# Substitutions in an antibody Fv directed at a DUF4926 protein

The starting design was an antibody Fv modelled against a DUF4926 domain-containing protein from Actinomycetes, where it lay across an acidic surface of strands and loops. All structures and binding effects came from computation, not experiment.

Target sequence: MTEIQLYDRVRVVTSRFAGEGVVAGMVGYVVEVYPDGEFEVEVSEPSTGETVAQFAASPADVERDEHRG

Starting design: VH: EVQLQQSGPELVKPGASVKVSCKASGYISISSIVYWVKQNHGESLEWIAYIRTSDEKTFYNQKFQGKATVTLDKSSSTAFMHLNSLTSEDSAVYYCARRYRRSVFWGQGTLVTVSA VL: QAVVTQESALTTSPGETVTLTCRSSTGAVTRGNIANWVQEKPDHLFSGLIGVMNTRNPGVPARFSGSLTGDKAVLTITGAQTEDEAIYFCALKINYDLVFGGGTKLTVL

Predicted structure:
Amino acid sequence: MTEIQLYDRVRVVTSRFAGEGVVAGMVGYVVEVYPDGEFEVEVSEPSTGETVAQFAASPADVERDEHRG
Amino acid sequence: EVQLQQSGPELVKPGASVKVSCKASGYISISSIVYWVKQNHGESLEWIAYIRTSDEKTFYNQKFQGKATVTLDKSSSTAFMHLNSLTSEDSAVYYCARRYRRSVFWGQGTLVTVSA
Amino acid sequence: QAVVTQESALTTSPGETVTLTCRSSTGAVTRGNIANWVQEKPDHLFSGLIGVMNTRNPGVPARFSGSLTGDKAVLTITGAQTEDEAIYFCALKINYDLVFGGGTKLTVL
């Protein structure tokens, strides 16, 4: 099964986080998994490592990003 | 820089309640986790509960179900923990700790003393 | 009930490298356990040291590092200093619980 797990690389597929400066297509990774099936995603600036946003997401908000080169 | 300021020490009688506050410097609307931790004299640390700041959903250590209630006031950037029906076994130092990004920041602790 | 085990006490000298360990009763410590390290100095002064993905908290000296070695989480202090005398706790996420070890009292002589 393709259940999203801690430290998975994910792509945002909704606009729900636009207030955090996050648009669909942005890539982050899972930094926490909650008992209610939600998880925490951190989107960081690739060149600096600086956190652009961090938010609690549901499975519907993201998809696994398996082959980022 | 993230800083957490907790309310001052409490000296209370058995059966009373106490509400410990934990004010974060800066803006708390950013998603994070606020933990509450108990340190008994001579014992290790125990987690009590945590609150997810984005939607204020709470998660409790089963041992503290019914004893502790945690809440968040986003407008003041302050988390609260309410302890009810206090006994001498509740005498401890209580900490809030905020996980923000990859780091955990601790408050200075609040001494609660329950004395007959 | 999961138990997290640490050395109760360790003694080192200034300039020495010292290693503190953190084990889980439920099995090997993995990345999924999100090991965290916290320093307690006198008067209950708690400071986070090492967090998610073994990241040092801002302001923590580079002599502190976290790792996973064998089946355990490890805190290494490379070139210990007298000010590092403290109690060191680890915490592991185990089945959605945050479980603290009993703490290691580090003495620097």

Heavy- and light-chain residues carry the prefixes H: and L:, and target residues carry none. Numbering is sequential along each chain.

H:Ile33, H:Tyr50, H:Arg52, H:Phe59 and L:Tyr96 surrounded Tyr34. Basic side chains from both chains paired with Glu32, Asp36, Glu38 and Glu42, while CDR-L1 and CDR-L2 rested against Leu6 and Tyr7. Each mutant was built on and compared with the baseline, the best design up to that point.

## L:R31A/L:I34G

With L:R31A/L:I34G, predicted affinity stayed about level, and the baseline was kept. In CDR-L1, L:Arg31 had packed against Tyr7 and hydrogen-bonded to it through the backbone, while L:Ile34 had rested on Leu6. The smaller replacements only grazed this patch. New contacts may have compensated: H:Tyr35 hydrogen-bonded to Glu32, and H:Arg99 and L:Val52 packed against Val31.

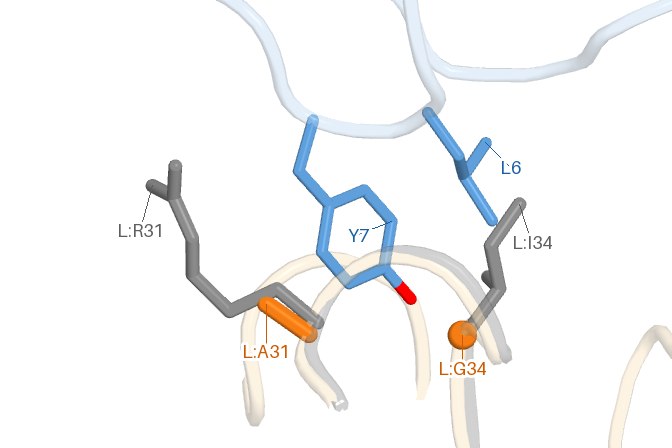
L:R31A/L:I34G beside Leu6 and Tyr7, with the old binder laid onto the new pose, old side chains gray, new ones orange and target residues blue. Only one of the repeated predictions is pictured each time, with dashes for its possible hydrogen bonds; the text goes by what most predictions agree on, which may be fewer bonds.

## H:S54W/L:R31I

According to the model, H:S54W/L:R31I likely weakened binding greatly, and no reliable pose emerged. H:Ser54 in CDR-H2 had only brushed Ala56. Since L:Arg31 had just proved replaceable, the bulky tryptophan was the likelier cause, although neither substitution was tested alone.

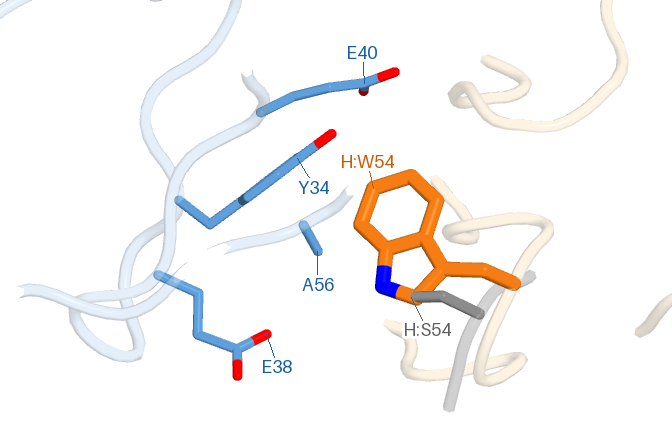
H:S54W with Tyr34, Glu38, Glu40 and Ala56.

## H:R102F/L:K93R

Given H:R102F/L:K93R, the Fv was expected to bind about equally well, and the baseline stood. In CDR-L3, arginine reproduced the salt bridge of L:Lys93 to Glu32 and its hydrogen bond to the Val33 backbone. In CDR-H3, H:Phe102 gave up the salt bridge to Glu42 but packed against Val31, and H:Ile30 reached Thr51. The added packing may have offset the lost charge pair.

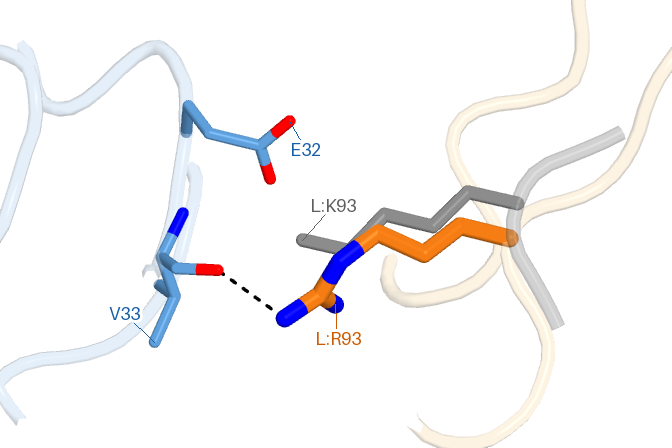
L:K93R with Glu32 and Val33.

## H:R52S/L:K93R

The H:R52S/L:K93R mutant was predicted to be a far looser binder, with no dependable pose. H:Arg52 in CDR-H2 had packed against Tyr34 and Glu38 and formed salt bridges with Asp36 and Glu38. Short, neutral serine could hardly fill either role. The earlier tolerance of L:K93R pointed to H:R52S as the main cause.

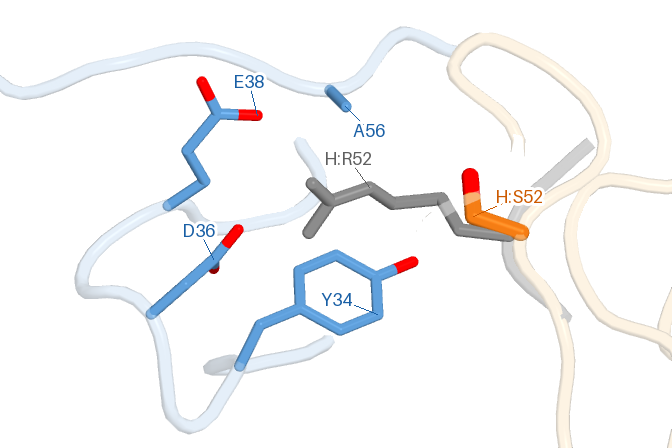
H:R52S laid onto the baseline pose, with Tyr34, Asp36, Glu38 and Ala56.

## L:K93A/L:Y96G

For L:K93A/L:Y96G, computed affinity fell far below the baseline, and the Fv could not be placed with confidence. The mutant stripped CDR-L3 of both the charge that paired with Glu32 and the ring that covered Val33, Tyr34 and Pro35. Either loss could have been responsible.

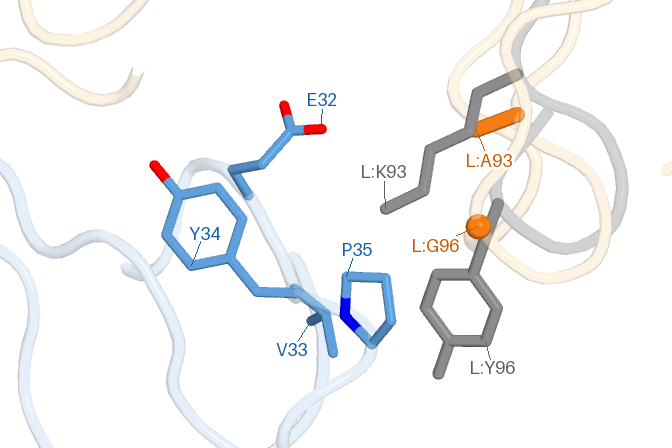
L:K93A/L:Y96G with Glu32, Val33, Tyr34 and Pro35.

## H:F59I/L:Y96R

Modelling indicated that H:F59I/L:Y96R sharply diminished binding, leaving the pose uncertain. H:Phe59 in CDR-H2 had lain against Tyr34, Pro35 and Asp36, next to the stretch covered by L:Tyr96. Both rings were removed together, and arginine probably suited the largely nonpolar patch poorly despite the target's overall negative charge.

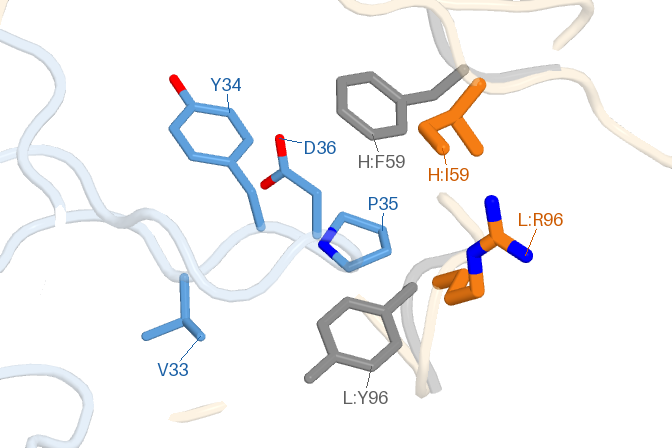
H:F59I/L:Y96R laid onto the baseline pose, with Val33, Tyr34, Pro35 and Asp36.

## H:R101Y/L:Y96F

With H:R101Y/L:Y96F in place, the Fv was expected to bind better, and this mutant became the baseline. In CDR-H3, H:Arg101 had packed against Thr51 without forming a salt bridge; tyrosine kept that contact and extended it to Gln54. L:Phe96 still covered Val33, Tyr34 and Pro35, suggesting that the hydroxyl was dispensable. The gain could not be assigned to either substitution alone.

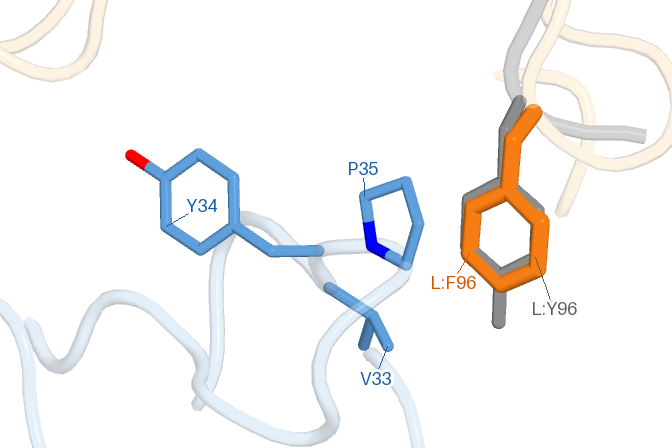
L:Y96F with Val33, Tyr34 and Pro35.

## H:S32P/L:F96G

H:S32P/L:F96G yielded a far weaker predicted binder than the new baseline. In CDR-H1, proline traded the hydrogen bond of H:Ser32 to Gln54 for packing against Glu40 and Gln54. L:Gly96 made no stable contact, and the backbone hydrogen bond to Tyr7 passed from L:Arg31 to L:Met53. Loss of the ring over Val33 to Pro35 was a plausible cause, though proline may also have constrained its loop.

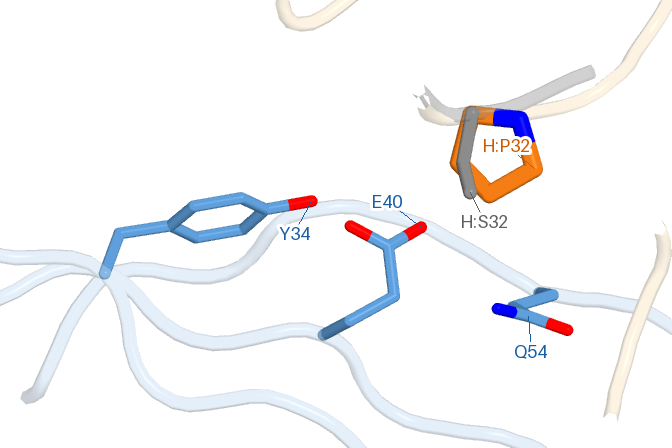
H:S32P with Tyr34, Glu40 and Gln54.

## H:I33F/H:S54A

Under H:I33F/H:S54A, predicted affinity declined. Phenylalanine in CDR-H1 packed against Glu32 and Tyr34, as H:Ile33 had, while H:Ala54 lost the faint contact with Ala56. These small differences did not clearly explain the decline.

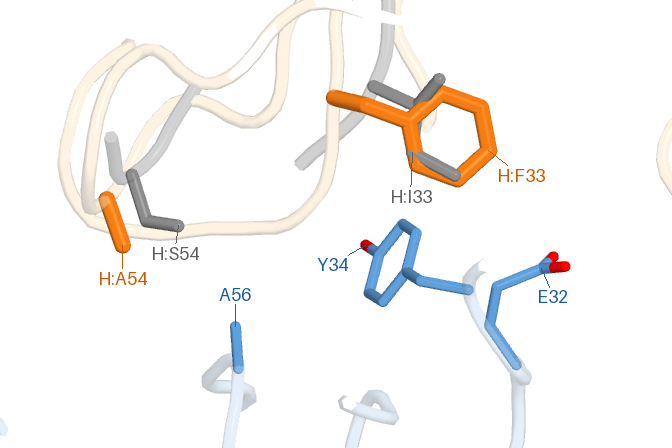
H:I33F/H:S54A with Glu32, Tyr34 and Ala56.

## H:R52G/H:Y101G

The model suggested that H:R52G/H:Y101G severely reduced binding, and it gave no trustworthy pose. The glycines removed the side chain bridging Asp36 and Glu38 and the ring lying on Thr51 and Gln54, and may have loosened both loops. The result was consistent with the earlier loss of H:Arg52.

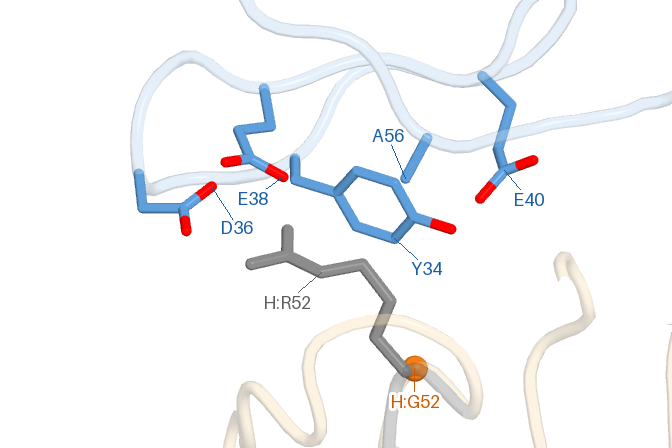
H:R52G laid onto the baseline pose, with Tyr34, Asp36, Glu38, Glu40 and Ala56.

## H:I33Q/L:M53V

Carrying H:I33Q/L:M53V, the Fv was predicted to bind worse. H:Gln33 hydrogen-bonded to Glu32 and Tyr34 and still packed against Tyr34. However, valine in CDR-L2 lost the contact of L:Met53 with Tyr7, and H:Arg99 lost its hydrogen bond to the Val31 backbone. The new polar bonds apparently did not repay these losses or the cost of burying an amide.

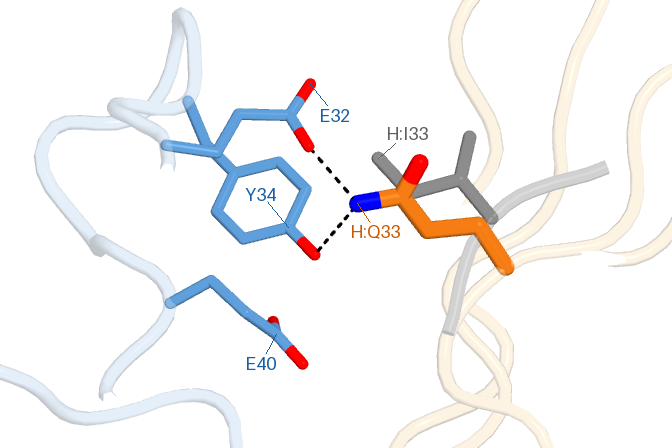
H:I33Q with Glu32, Tyr34 and Glu40.

## H:F59T/H:Y101N

The H:F59T/H:Y101N mutant was computed to be a tighter binder and became the baseline. H:Asn101 gave up packing on Gln54 but stayed against Thr51 and added a hydrogen bond to it. H:Thr59 merely skimmed Pro35, showing that the ring there was not essential.

Nearby, H:Ser54 gained a hydrogen bond to the Ala56 backbone, H:Lys57 a salt bridge to Glu38, and H:Ile33 packing against Glu40, while H:Arg52 ceased packing on Glu38. The smaller side chains may together have let the heavy chain settle differently.

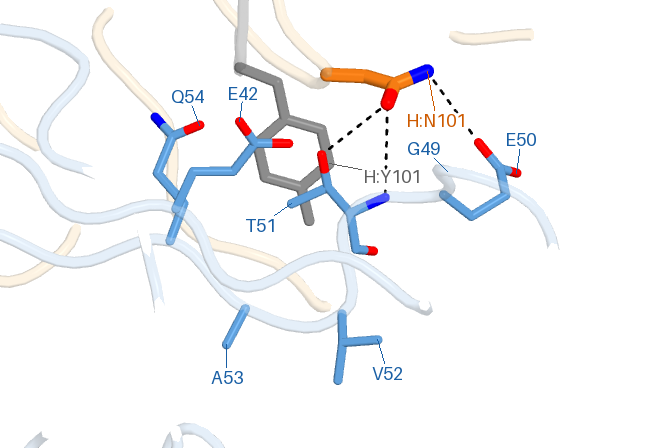
H:Y101N with Glu42 and the stretch from Gly49 to Gln54.

## H:S32Y/H:R99H

For H:S32Y/H:R99H, predicted affinity dropped steeply. H:Arg99 in CDR-H3 had formed a salt bridge with Glu32 and a hydrogen bond to the Val31 backbone. Shorter, mostly neutral histidine made neither, which probably contributed. H:Tyr32, like the serine, made only marginal contact. H:Tyr35 gained a hydrogen bond to Glu32, but the bonds from H:Ser54 to Ala56, H:Lys57 to Glu38 and L:Arg31 to Tyr7 disappeared.

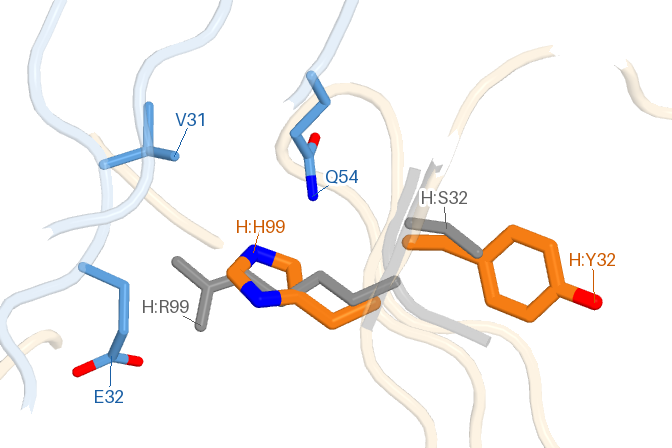
H:S32Y/H:R99H with Val31, Glu32 and Gln54.

## H:Y50S/H:R102S

By the model's account, H:Y50S/H:R102S greatly impaired binding, and no convincing pose was found. H:Tyr50 in CDR-H2 had packed against Tyr34, and H:Arg102 had paired with Glu42. The earlier tolerance of H:Phe102 cast suspicion on the lost tyrosine, although serine could not have supplied phenylalanine's packing either.

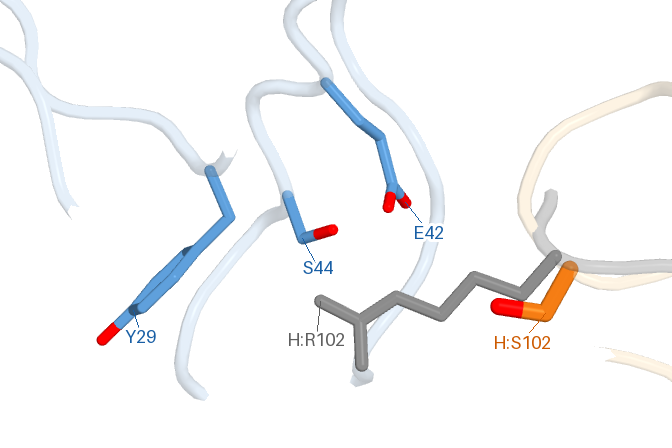
H:R102S laid onto the baseline pose, with Tyr29, Glu42 and Ser44.

## H:R52S/H:N101R

With H:R52S/H:N101R, the Fv was expected to bind far worse, again without a settled pose. Arginine displaced the asparagine that had hydrogen-bonded to Thr51, but it had been compatible with a pose in the starting design. Losing the contacts of H:Arg52 with Tyr34, Asp36 and Glu38 was therefore the likelier explanation.

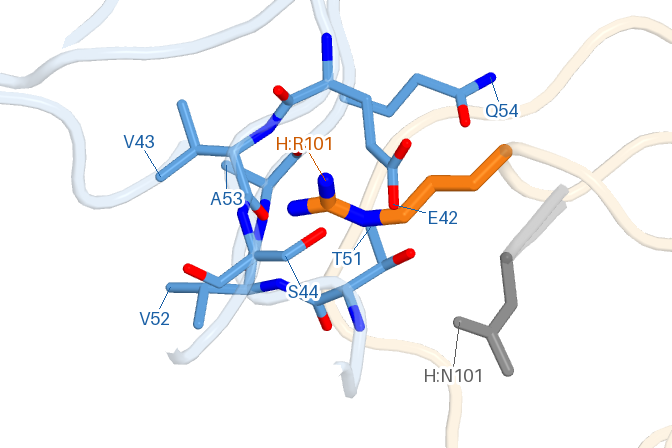
H:N101R laid onto the baseline pose, with Glu42 to Ser44 and Thr51 to Gln54.

## H:S32N/L:M53D

H:S32N/L:M53D produced a tighter predicted binder and was carried forward. H:Asn32 remained at the fringe of Glu40 and Gln54, and L:Asp53 packed against Tyr7 as methionine had. The only added contact was packing of H:Arg99 against Glu32, so the contacts explained little of the gain.

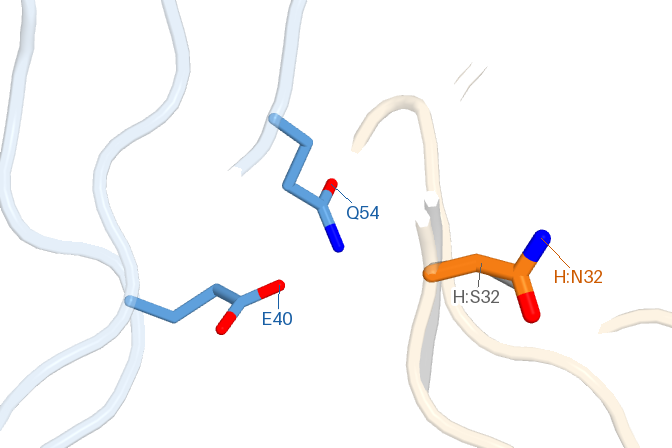
H:S32N with Glu40 and Gln54.

## Final design and target preferences

The H:S32N/L:M53D mutant was the best overall. It differed from the start by H:S32N/H:F59T/H:R101N/L:M53D/L:Y96F, had a confidently modelled interface, and was predicted to bind far better.

Final design: VH: EVQLQQSGPELVKPGASVKVSCKASGYISISNIVYWVKQNHGESLEWIAYIRTSDEKTTYNQKFQGKATVTLDKSSSTAFMHLNSLTSEDSAVYYCARRYNRSVFWGQGTLVTVSA VL: QAVVTQESALTTSPGETVTLTCRSSTGAVTRGNIANWVQEKPDHLFSGLIGVDNTRNPGVPARFSGSLTGDKAVLTITGAQTEDEAIYFCALKINFDLVFGGGTKLTVL

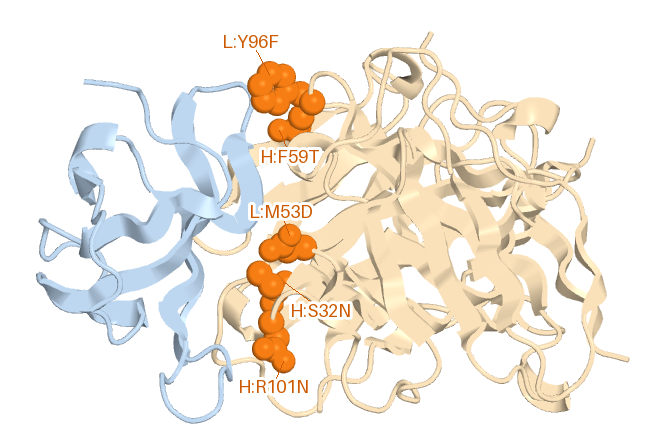
The whole final complex, with the target pale blue, the binder pale orange and side chains that differ from the start as orange spheres.

The predictions favored long, basic side chains facing the target's carboxylates: H:Arg52 at Asp36 and Glu38, supported by H:Lys57, and H:Arg99 with either L:Lys93 or L:Arg93 at Glu32. Around Tyr34, they favored branched, nonpolar H:Ile33 and aromatic rings at H:50 and L:96. Small polar residues suited H:54, H:59 and H:101, with H:Ser54 and H:Asn101 hydrogen-bonding to the Ala56 backbone and Thr51. The CDR-L1 contacts and the salt bridge to Glu42 appeared replaceable when other contacts formed.

Because substitutions came in pairs, individual effects remained inferences. The predictions argued most consistently against shortening H:Arg52 or removing the ring at L:96, and more tentatively against tryptophan at H:54, histidine at H:99, serine at H:50, and phenylalanine or glutamine at H:33.